Biochemist: The target is a polyketide cyclase from Actinomycetes, or possibly one domain of it, with this sequence: MWEYEYSAETSVSPEALWNSWSNPELWIEWNDGIEKFELDGPFAVGTSFRMTVPGGDTVELRFVEIETGSLWVDVMTGDGFDVRTEHRLTALEDGRTRVTYRTEITGTAADSIGPEIGPEITADFPDVVNNLIAHAGR

The starting design is a 67-residue minibinder: EEEEEEDDDEDEAVLERILDAFRPAKEKGKAFRPLYLFLAALAAERGVSASKLREFIRAIRREFLDR

This is the structural model for those sequences.
């Protein structure tokens, strides 16, 4: 298994952060590098969604876990590996919220593929988290 | 007899396809994370080996990321 996580703390409320995550029509406003999001259903476990990158290519992922207000998880399935990304909110005792993005690459090919592509897939986690916080705090 | 050339031609086509996918994002100053997910999916679909995937990542870095 290859894994990486990034966290940041913010005074933005967990409700505002969750709103930015749980309304996919808003994702284009704060996600860099994606030209289009298309869901095959609601923001719910079992729904597939596609991301269109510049140039028109698509990537398909699926929601596999949702705990309203605190967690959602997607998976991209490859041949011999899965890329699983968790997005979590944790309430801190000082009234702030911790935002955590965590990617796990698992499967029979994970030890060979993960170190090669995992750093690249997760390199923008600080930027995407900052963009989420900025969007949710508007 | 010529089947090994087809494998090399397919690898070159996959790399060219990948570089073409990254180029618009570079020109627009966009993040590459979704493109690396696309790379992983395409490599898996086309049977690209891990060593060839490493070569593709290095080619992308040389072309677009100053590494």
């Amino acid at each position: 298994m290859w894994e990486y996580e990034y966290s940041a703390e913010t005074s933005v409320s967990p409700e505002a952060l969750w709103n930015s995550w749980s309304n996919p029509e808003l994702w284009i406003e704060w996600n860099d590098g994606i030209e289009k999001f298309e869901l095959d259903g609601p923001f719910a476990v079992g729904t597939s969604f596609r991301m269109t990158v510049p140039g028109g290519d698509t990537v398909e992922l699926r929601f596999v876990e949702i705990e309203t207000g605190s967690l959602w998880v997607d998976v991209m399935t490859g041949d011999g590996f899965d890329v699983r990304t968790e997005h979590r909110l944790t309430a801190l005792e000082d009234g702030r919220t911790r935002v955590t993005y965590r990617t796990e690459i698992t499967g029979t090919a994970a030890d060979s593929i993960g170190p090669e592509i995992g750093p690249e897939i997760t390199a923008d986690f600080p930027d995407v988290v900052n963009n989420l916080i900025a969007h949710a705090g508007r | 007899e010529e089947e090994e050339e087809e494998d090399d031609d397919e690898d070159e086509a996959v790399l060219e396809r990948i570089l073409d996918a990254f180029r618009p994002a570079k020109e627009k100053g966009k993040a590459f994370r979704p493109l690396y997910l696309f790379l992983a999916a395409l490599a898996a679909e086309r049977g690209v080996s891990a060593s060839k995937l490493r070569e593709f990542i290095r080619a992308i870095r040389r072309e677009f990321l100053d590494r």

Where do they meet?

Structural biologist: All the structures and outcomes here are computed, and none is measured. The binder's second helix lies against a hydrophobic patch formed by the target's Val59, Met76, Phe81, Ile117 and Ile121. Its third helix follows the target helix carrying Ile113, Glu116 and Glu120, while its first helix and the following loop reach the target's Asp32, Glu35, Pro54 and Asp57. Each mutant is made from the best design so far, the incumbent, and compared with it.

Biochemist: Take the binder's alanine 40 to lysine. What does the alanine touch?

Structural biologist: It rests on the target's Phe81. By the model, the mutant is far less likely to bind, and it has no reliable placement on the target. Putting a charge against a hydrophobic patch is probably too costly.

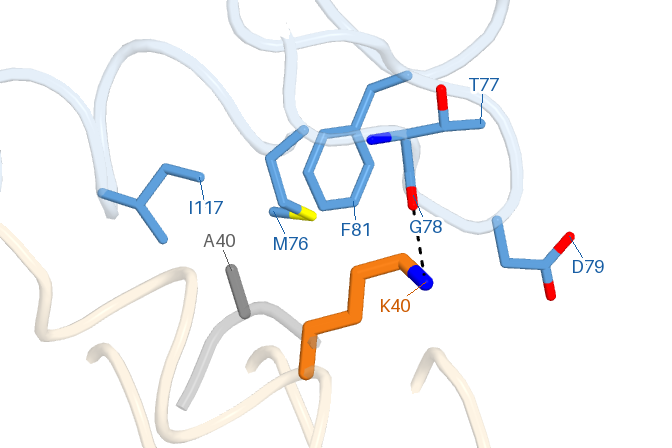
Alanine 40 to lysine near the target's Met76, Phe81 and Ile117, with the old side chain gray, the new one orange and target residues blue. These views use one predicted model apiece and draw its polar contacts as dashes; the discussion ignores those that don't recur across predictions.

Biochemist: What about leucine 39 to arginine together with alanine 44 to leucine?

Structural biologist: Leu39 contacts the target's Ile117, and Ala44 its Gly78, Asp79 and Phe81. The predicted chance of binding falls steeply, with no dependable pose. Either the added charge or crowding at position 44 could be responsible.

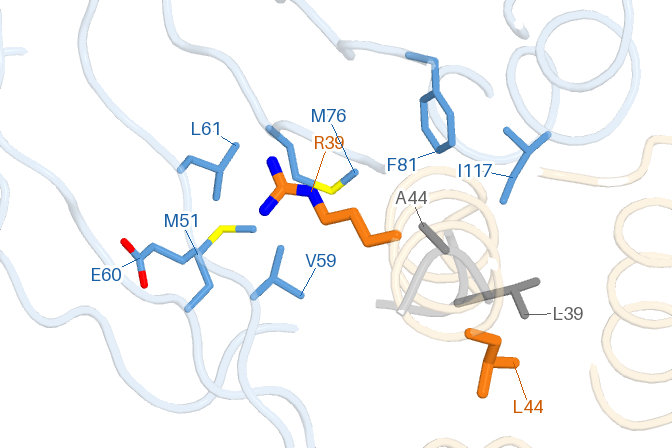
Leucine 39 to arginine and alanine 44 to leucine, overlaid on the earlier pose, with the target's Met76, Phe81 and Ile117.

Biochemist: And proline 24 to isoleucine with leucine 35 to tyrosine?

Structural biologist: Pro24 lies on the target's Pro54, and Leu35 on its Val53. This pair is less likely to bind, by the model, and its position is uncertain. Tyrosine may be too bulky there, but the two mutations cannot be separated.

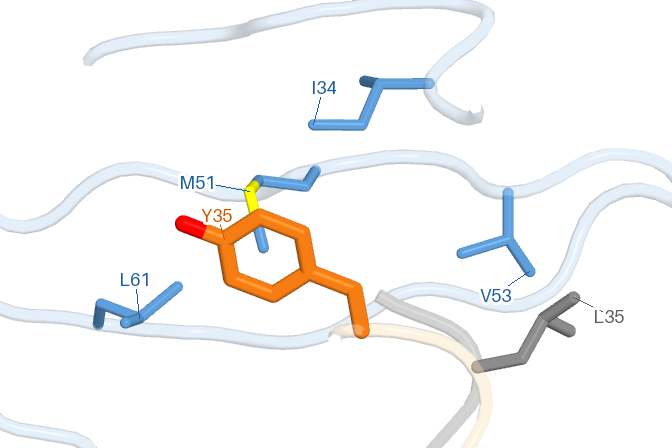
Leucine 35 to tyrosine, overlaid on the earlier pose, near the target's Ile34, Met51 and Val53.

Biochemist: In the binder's loop, what does alanine 31 to serine do?

Structural biologist: Ala31 touches the target's Asp32 and makes a backbone hydrogen bond with it. The model finds the mutant more likely to bind, so it becomes the incumbent. Ser31 keeps a backbone bond to Asp32 and adds a hydrogen bond to the target's Asp124. A small hydroxyl probably suits this acidic spot, supplying a donor with little extra bulk.

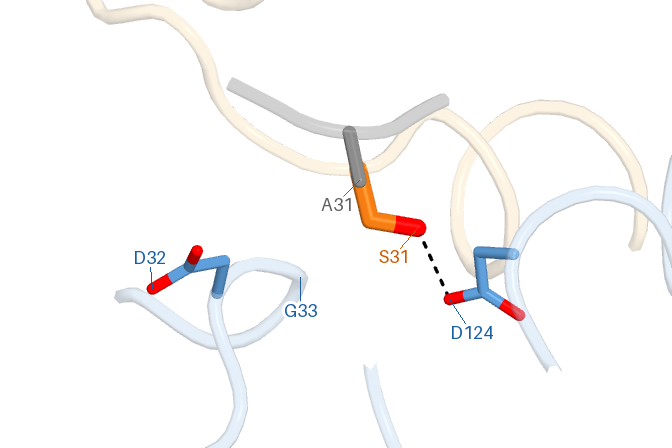
Alanine 31 to serine beside the target's Asp32, Gly33 and Asp124.

Biochemist: With Ser31 in place, how does alanine 44 to serine fare?

Structural biologist: Ala44 now sits against the target's Asp79 and Phe81. Binding becomes less likely in the prediction. Ser44 hydrogen-bonds to the Asp79 backbone, but the binder's Leu37 loses the target's Val59, and its Leu53 loses Glu116. The new bond may not repay the disturbed packing.

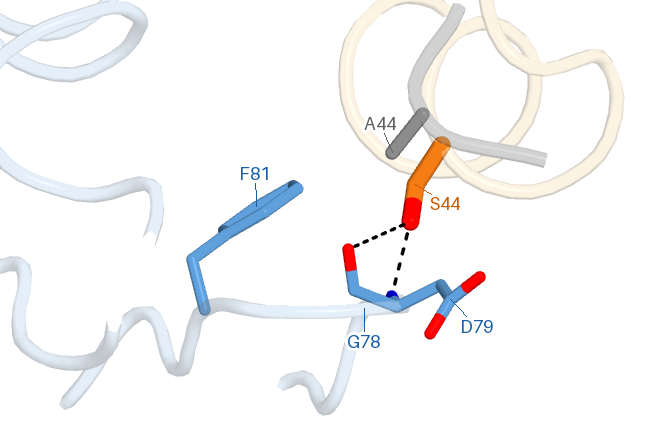
Alanine 44 to serine with the target's Gly78, Asp79 and Phe81.

Biochemist: And alanine 44 to tyrosine?

Structural biologist: It replaces the same methyl group by Asp79 and Phe81, and the model rates it less likely to bind than the incumbent. Tyr44 bonds to the backbone of the target's Asp79 and Gly80, yet the binder's Leu53 again parts from Glu116. Perhaps a larger residue shifts how the helices sit.

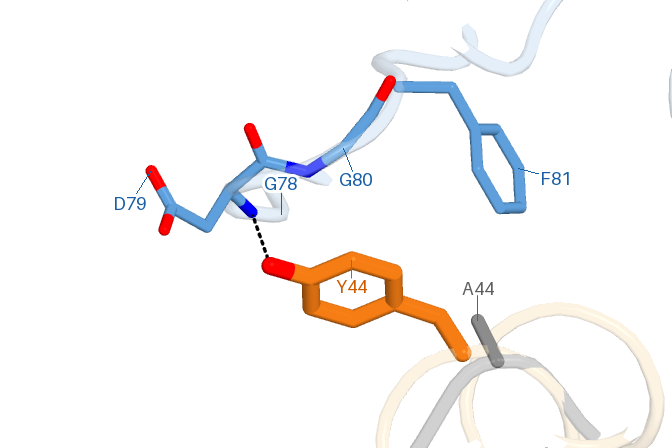
Alanine 44 to tyrosine alongside the target's Gly78, Asp79, Gly80 and Phe81.

Biochemist: In the third helix, what about isoleucine 57 to asparagine?

Structural biologist: Ile57 packs against the target's Glu116, Ile117 and Glu120. The modelled likelihood of binding drops. Asn57 hydrogen-bonds to Glu116 but gives up that packing, and the binder's Tyr36 loses its contact with Ile117 and its bond to Glu120. Despite the acidic neighbours, this position seems to need a nonpolar side chain.

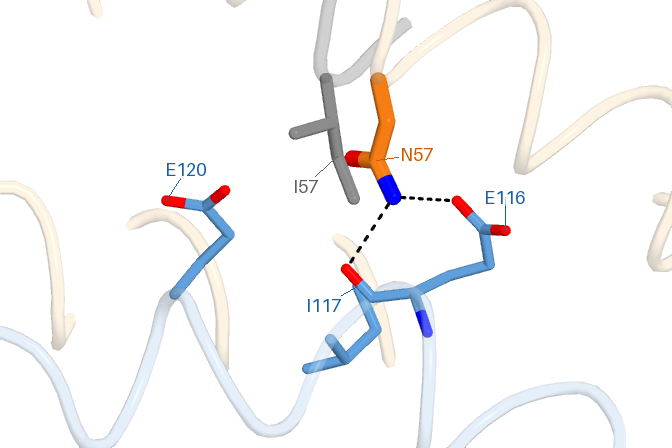
Isoleucine 57 to asparagine facing the target's Glu116, Ile117 and Glu120.

Biochemist: What happens with arginine 33 to tyrosine?

Structural biologist: Arg33 lies along the target's Ile121 and Asp124, hydrogen-bonding to Thr85 and the Ile121 backbone. The mutant is much less likely to bind, according to the model. Tyr33 touches Ile121 and Asp124 but makes neither bond. Arginine's long reach, multiple donors and positive charge near an aspartate are presumably hard to replace.

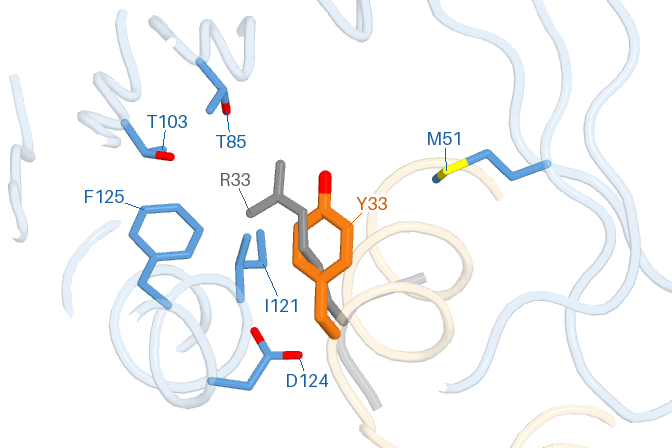
Arginine 33 to tyrosine among the target's Thr85, Ile121, Asp124 and Phe125.

Biochemist: And arginine 54 to tyrosine?

Structural biologist: Arg54 leans on the target's Glu116 and forms a salt bridge with it. The prediction makes binding less likely. Tyr54 still touches Glu116, but a neutral ring cannot pair with its charge, which plausibly explains the decline.

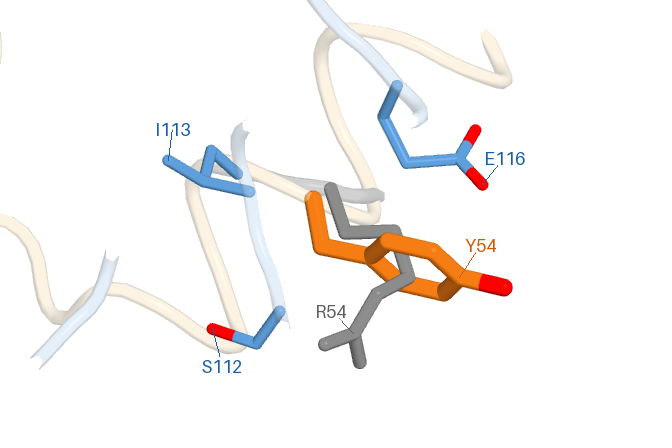
Arginine 54 to tyrosine, with the old binder overlaid on the new pose, near the target's Ser112, Ile113 and Glu116.

Biochemist: Back in the second helix, how about alanine 44 to glutamate?

Structural biologist: The incumbent's alanine touches the target's Asp79 and Phe81. This mutant is less likely to bind, by the model. Glu44 leaves both and reaches only Gly78. Repulsion from Asp79 may contribute, but neutral serine and tyrosine also fall short, suggesting that a small nonpolar residue simply fits best.

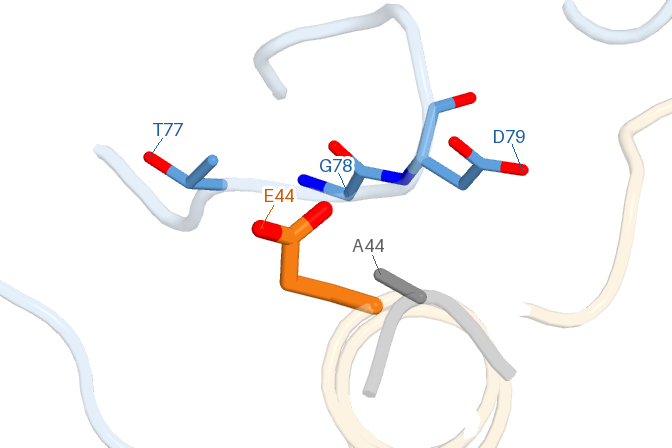
Alanine 44 to glutamate, with the old binder overlaid on the new pose, beside the target's Thr77, Gly78 and Asp79.

Biochemist: What does phenylalanine 38 to isoleucine do?

Structural biologist: Phe38 covers the target's Asp57 and Val59. Predicted binding is less likely after the swap. Ile38 keeps both and adds Val53 and Thr58, so its own contacts don't explain the result. Elsewhere, the binder's Ser31 stops packing against Asp124, and its Pro34 leaves Gly33 and Met51.

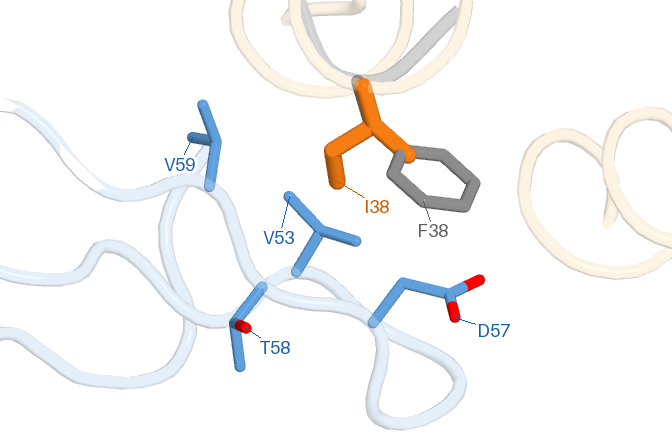
Phenylalanine 38 to isoleucine over the target's Val53, Asp57, Thr58 and Val59.

Biochemist: And leucine 53 to glutamate?

Structural biologist: Leu53 nestles against the target's Ile113 and Glu116. The model makes this mutant far less likely to bind and cannot place it with confidence. A carboxylate would probably be unwelcome both against the isoleucine and beside another glutamate.

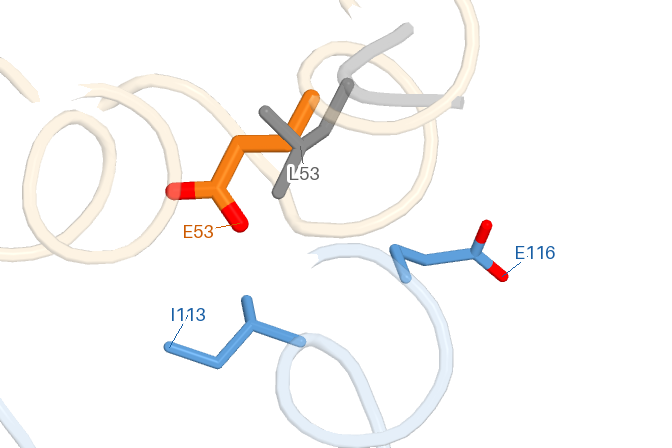
Leucine 53 to glutamate, overlaid on the earlier pose, with the target's Ile113 and Glu116.

Biochemist: Suppose we combine serine 31 to alanine with glutamate 55 to lysine.

Structural biologist: Ser31 bonds to the target's Asp32 and Asp124, while Glu55 has no lasting contact. Together, the mutations lower the computed likelihood of binding. Ala31 only grazes Asp32, Gly33 and Asp124, and Lys55 stays clear. Losing the hydroxyl is the likelier cause, given the earlier gain from serine alone, though the lysine may contribute.

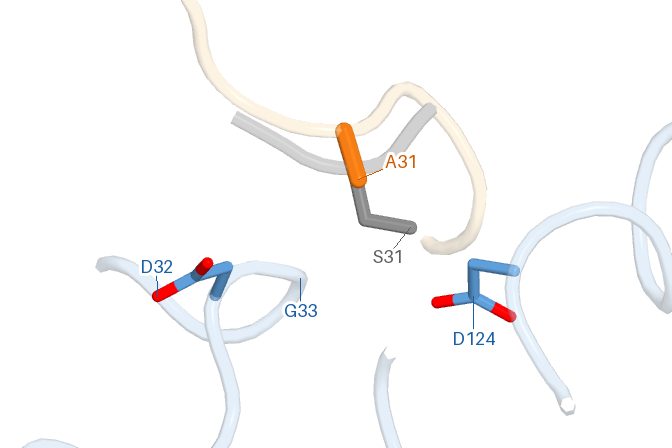
Serine 31 to alanine near the target's Asp32, Gly33 and Asp124.

Biochemist: What about leucine 37 to isoleucine?

Structural biologist: Leu37 reaches the target's Val59, Met76, Val83 and Ile121. By the model, binding is far less likely. Ile37 keeps Val59 and Ile121 but misses Met76 and Val83. The side chains are isomers, so shape appears to matter: leucine branches farther from the backbone, putting its bulk deeper in the pocket.

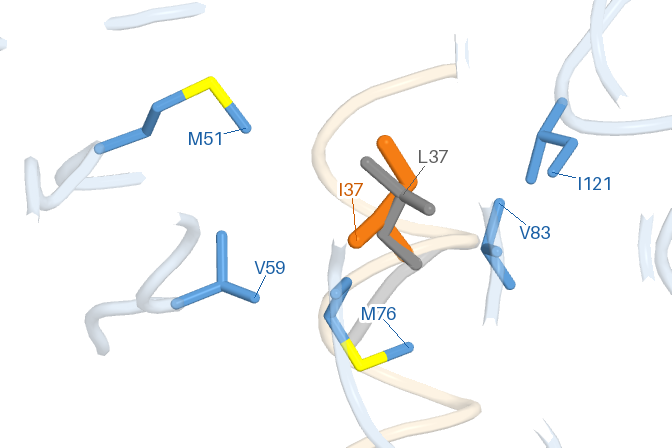
Leucine 37 to isoleucine among the target's Val59, Met76, Val83 and Ile121.

Biochemist: And serine 31 to glutamine?

Structural biologist: The serine holds the target's Asp32 through the backbone and hydrogen-bonds to Asp124. The predicted chance of binding drops sharply. Gln31 touches both aspartates but bonds to neither, and the binder's Leu37 loses Met76. Glutamine is probably too long to place its donor where serine does.

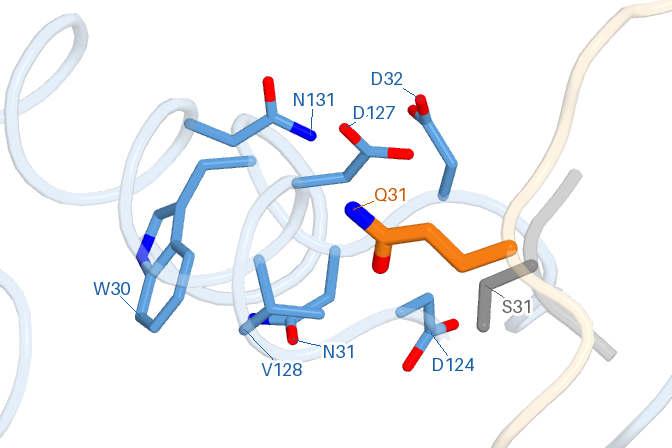
Serine 31 to glutamine with the target's Asn31, Asp32, Asp124 and Asp127.

Biochemist: How does alanine 40 to isoleucine fare?

Structural biologist: In the incumbent, Ala40 touches the target's Phe81 and Ile117. This mutant is more likely to bind, by the model, and takes over as incumbent. Ile40 retains both contacts and extends to Met76. There seems to be spare hydrophobic space here, which isoleucine fills without the charge that lysine brings.

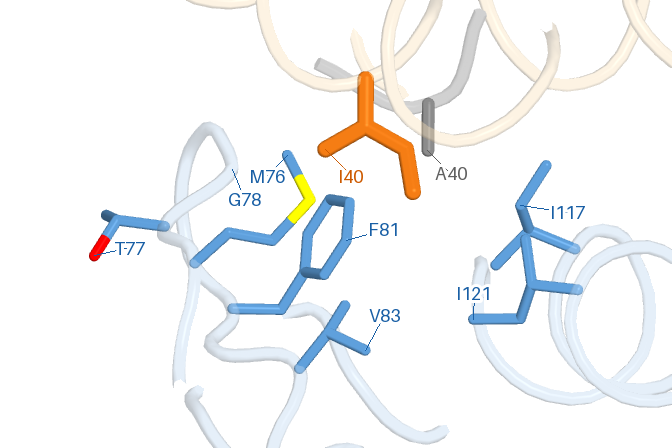
Alanine 40 to isoleucine amid the target's Met76, Phe81 and Ile117.

Biochemist: Building on that, what about proline 34 to asparagine with arginine 54 to lysine?

Structural biologist: Pro34 rests on the target's Gly33 and Ile34, and Arg54 now on its Ile113 and Glu116. The model judges the pair more likely to bind, and both mutations join the incumbent. Asn34 hydrogen-bonds to the Gly33 backbone, which proline, lacking a donor, cannot do, and touches Met51. Lys54 keeps the packing and positive charge while adding a bond to the target's Ser112. The binder's Lys28 also regains a salt bridge with Glu35. Either mutation, or both, could account for the gain.

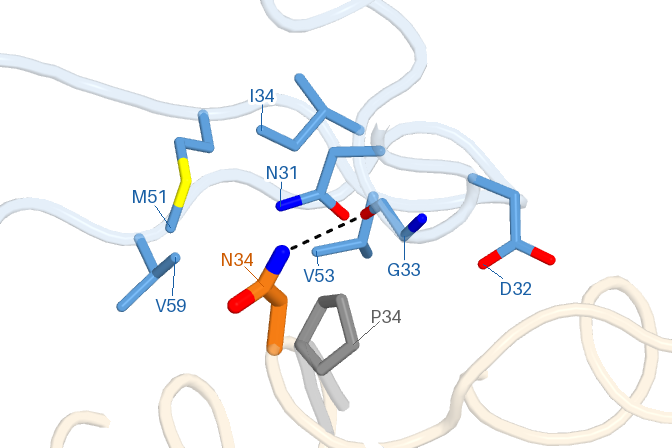
Proline 34 to asparagine near the target's Gly33, Ile34 and Met51.

Biochemist: And phenylalanine 38 to asparagine with alanine 50 to glutamate?

Structural biologist: Phe38 lies on the target's Asp57, and Ala50 just brushes its Ile113. Binding is predicted to be less likely, so the incumbent stays. Asn38 bonds to the target's Asp57 and touches Val53 and Val59, and Glu50 bonds to Ser112, but the salt bridge from the binder's Lys28 to Glu35 disappears. Losing the ring may matter, as with isoleucine, though neither mutation is seen alone.

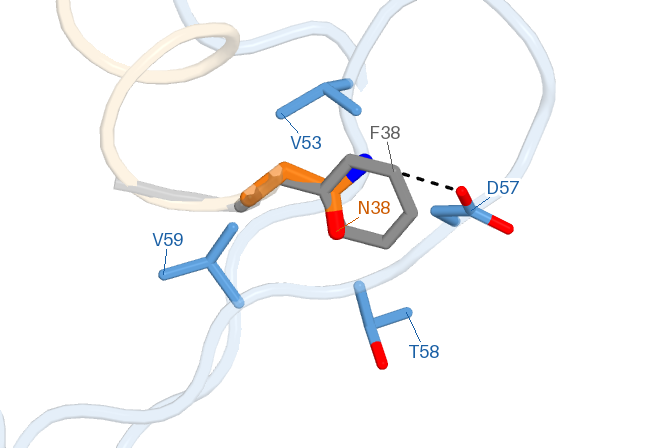
Phenylalanine 38 to asparagine with the target's Val53, Asp57, Thr58 and Val59.

Biochemist: Which design comes out best overall?

Structural biologist: The one carrying Ser31, Asn34, Ile40 and Lys54. By the model, it is far more likely to bind than the start, and its interface is confidently predicted. Its sequence is: EEEEEEDDDEDEAVLERILDAFRPAKEKGKSFRNLYLFLIALAAERGVSASKLKEFIRAIRREFLDR

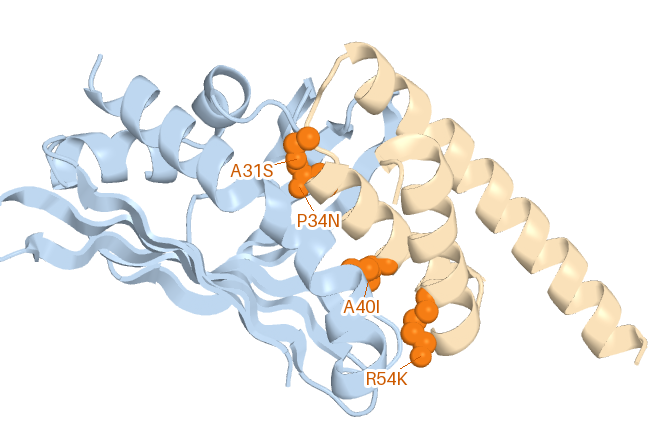
The final complex, with the target pale blue, the binder pale orange and side chains that differ from the start as orange spheres.

Biochemist: So what does this target want from a binder?

Structural biologist: The predictions favor a closely fitted hydrophobic core. That means leucine at binder position 37 and isoleucine at 40, facing the target's patch around Met76, with nonpolar Leu53 and Ile57 along the target helix bearing Ile113 and Ile117. Phenylalanine is preferred at 38 and alanine at 44.

Around that core, they favor well-placed donors and positive charge: the binder's Ser31 by the target's Asp32 and Asp124, Arg33 reaching Thr85 and the Ile121 backbone, and a basic residue at 54 near Glu116. Asn34 and Lys54 are supported only as a pair.

They disfavor charge at binder positions 40 and 53, anything larger than alanine at 44, a long side chain at 31, tyrosine at 33 or 54, and even isoleucine at 37. An extra hydrogen bond tends not to help when it costs good packing.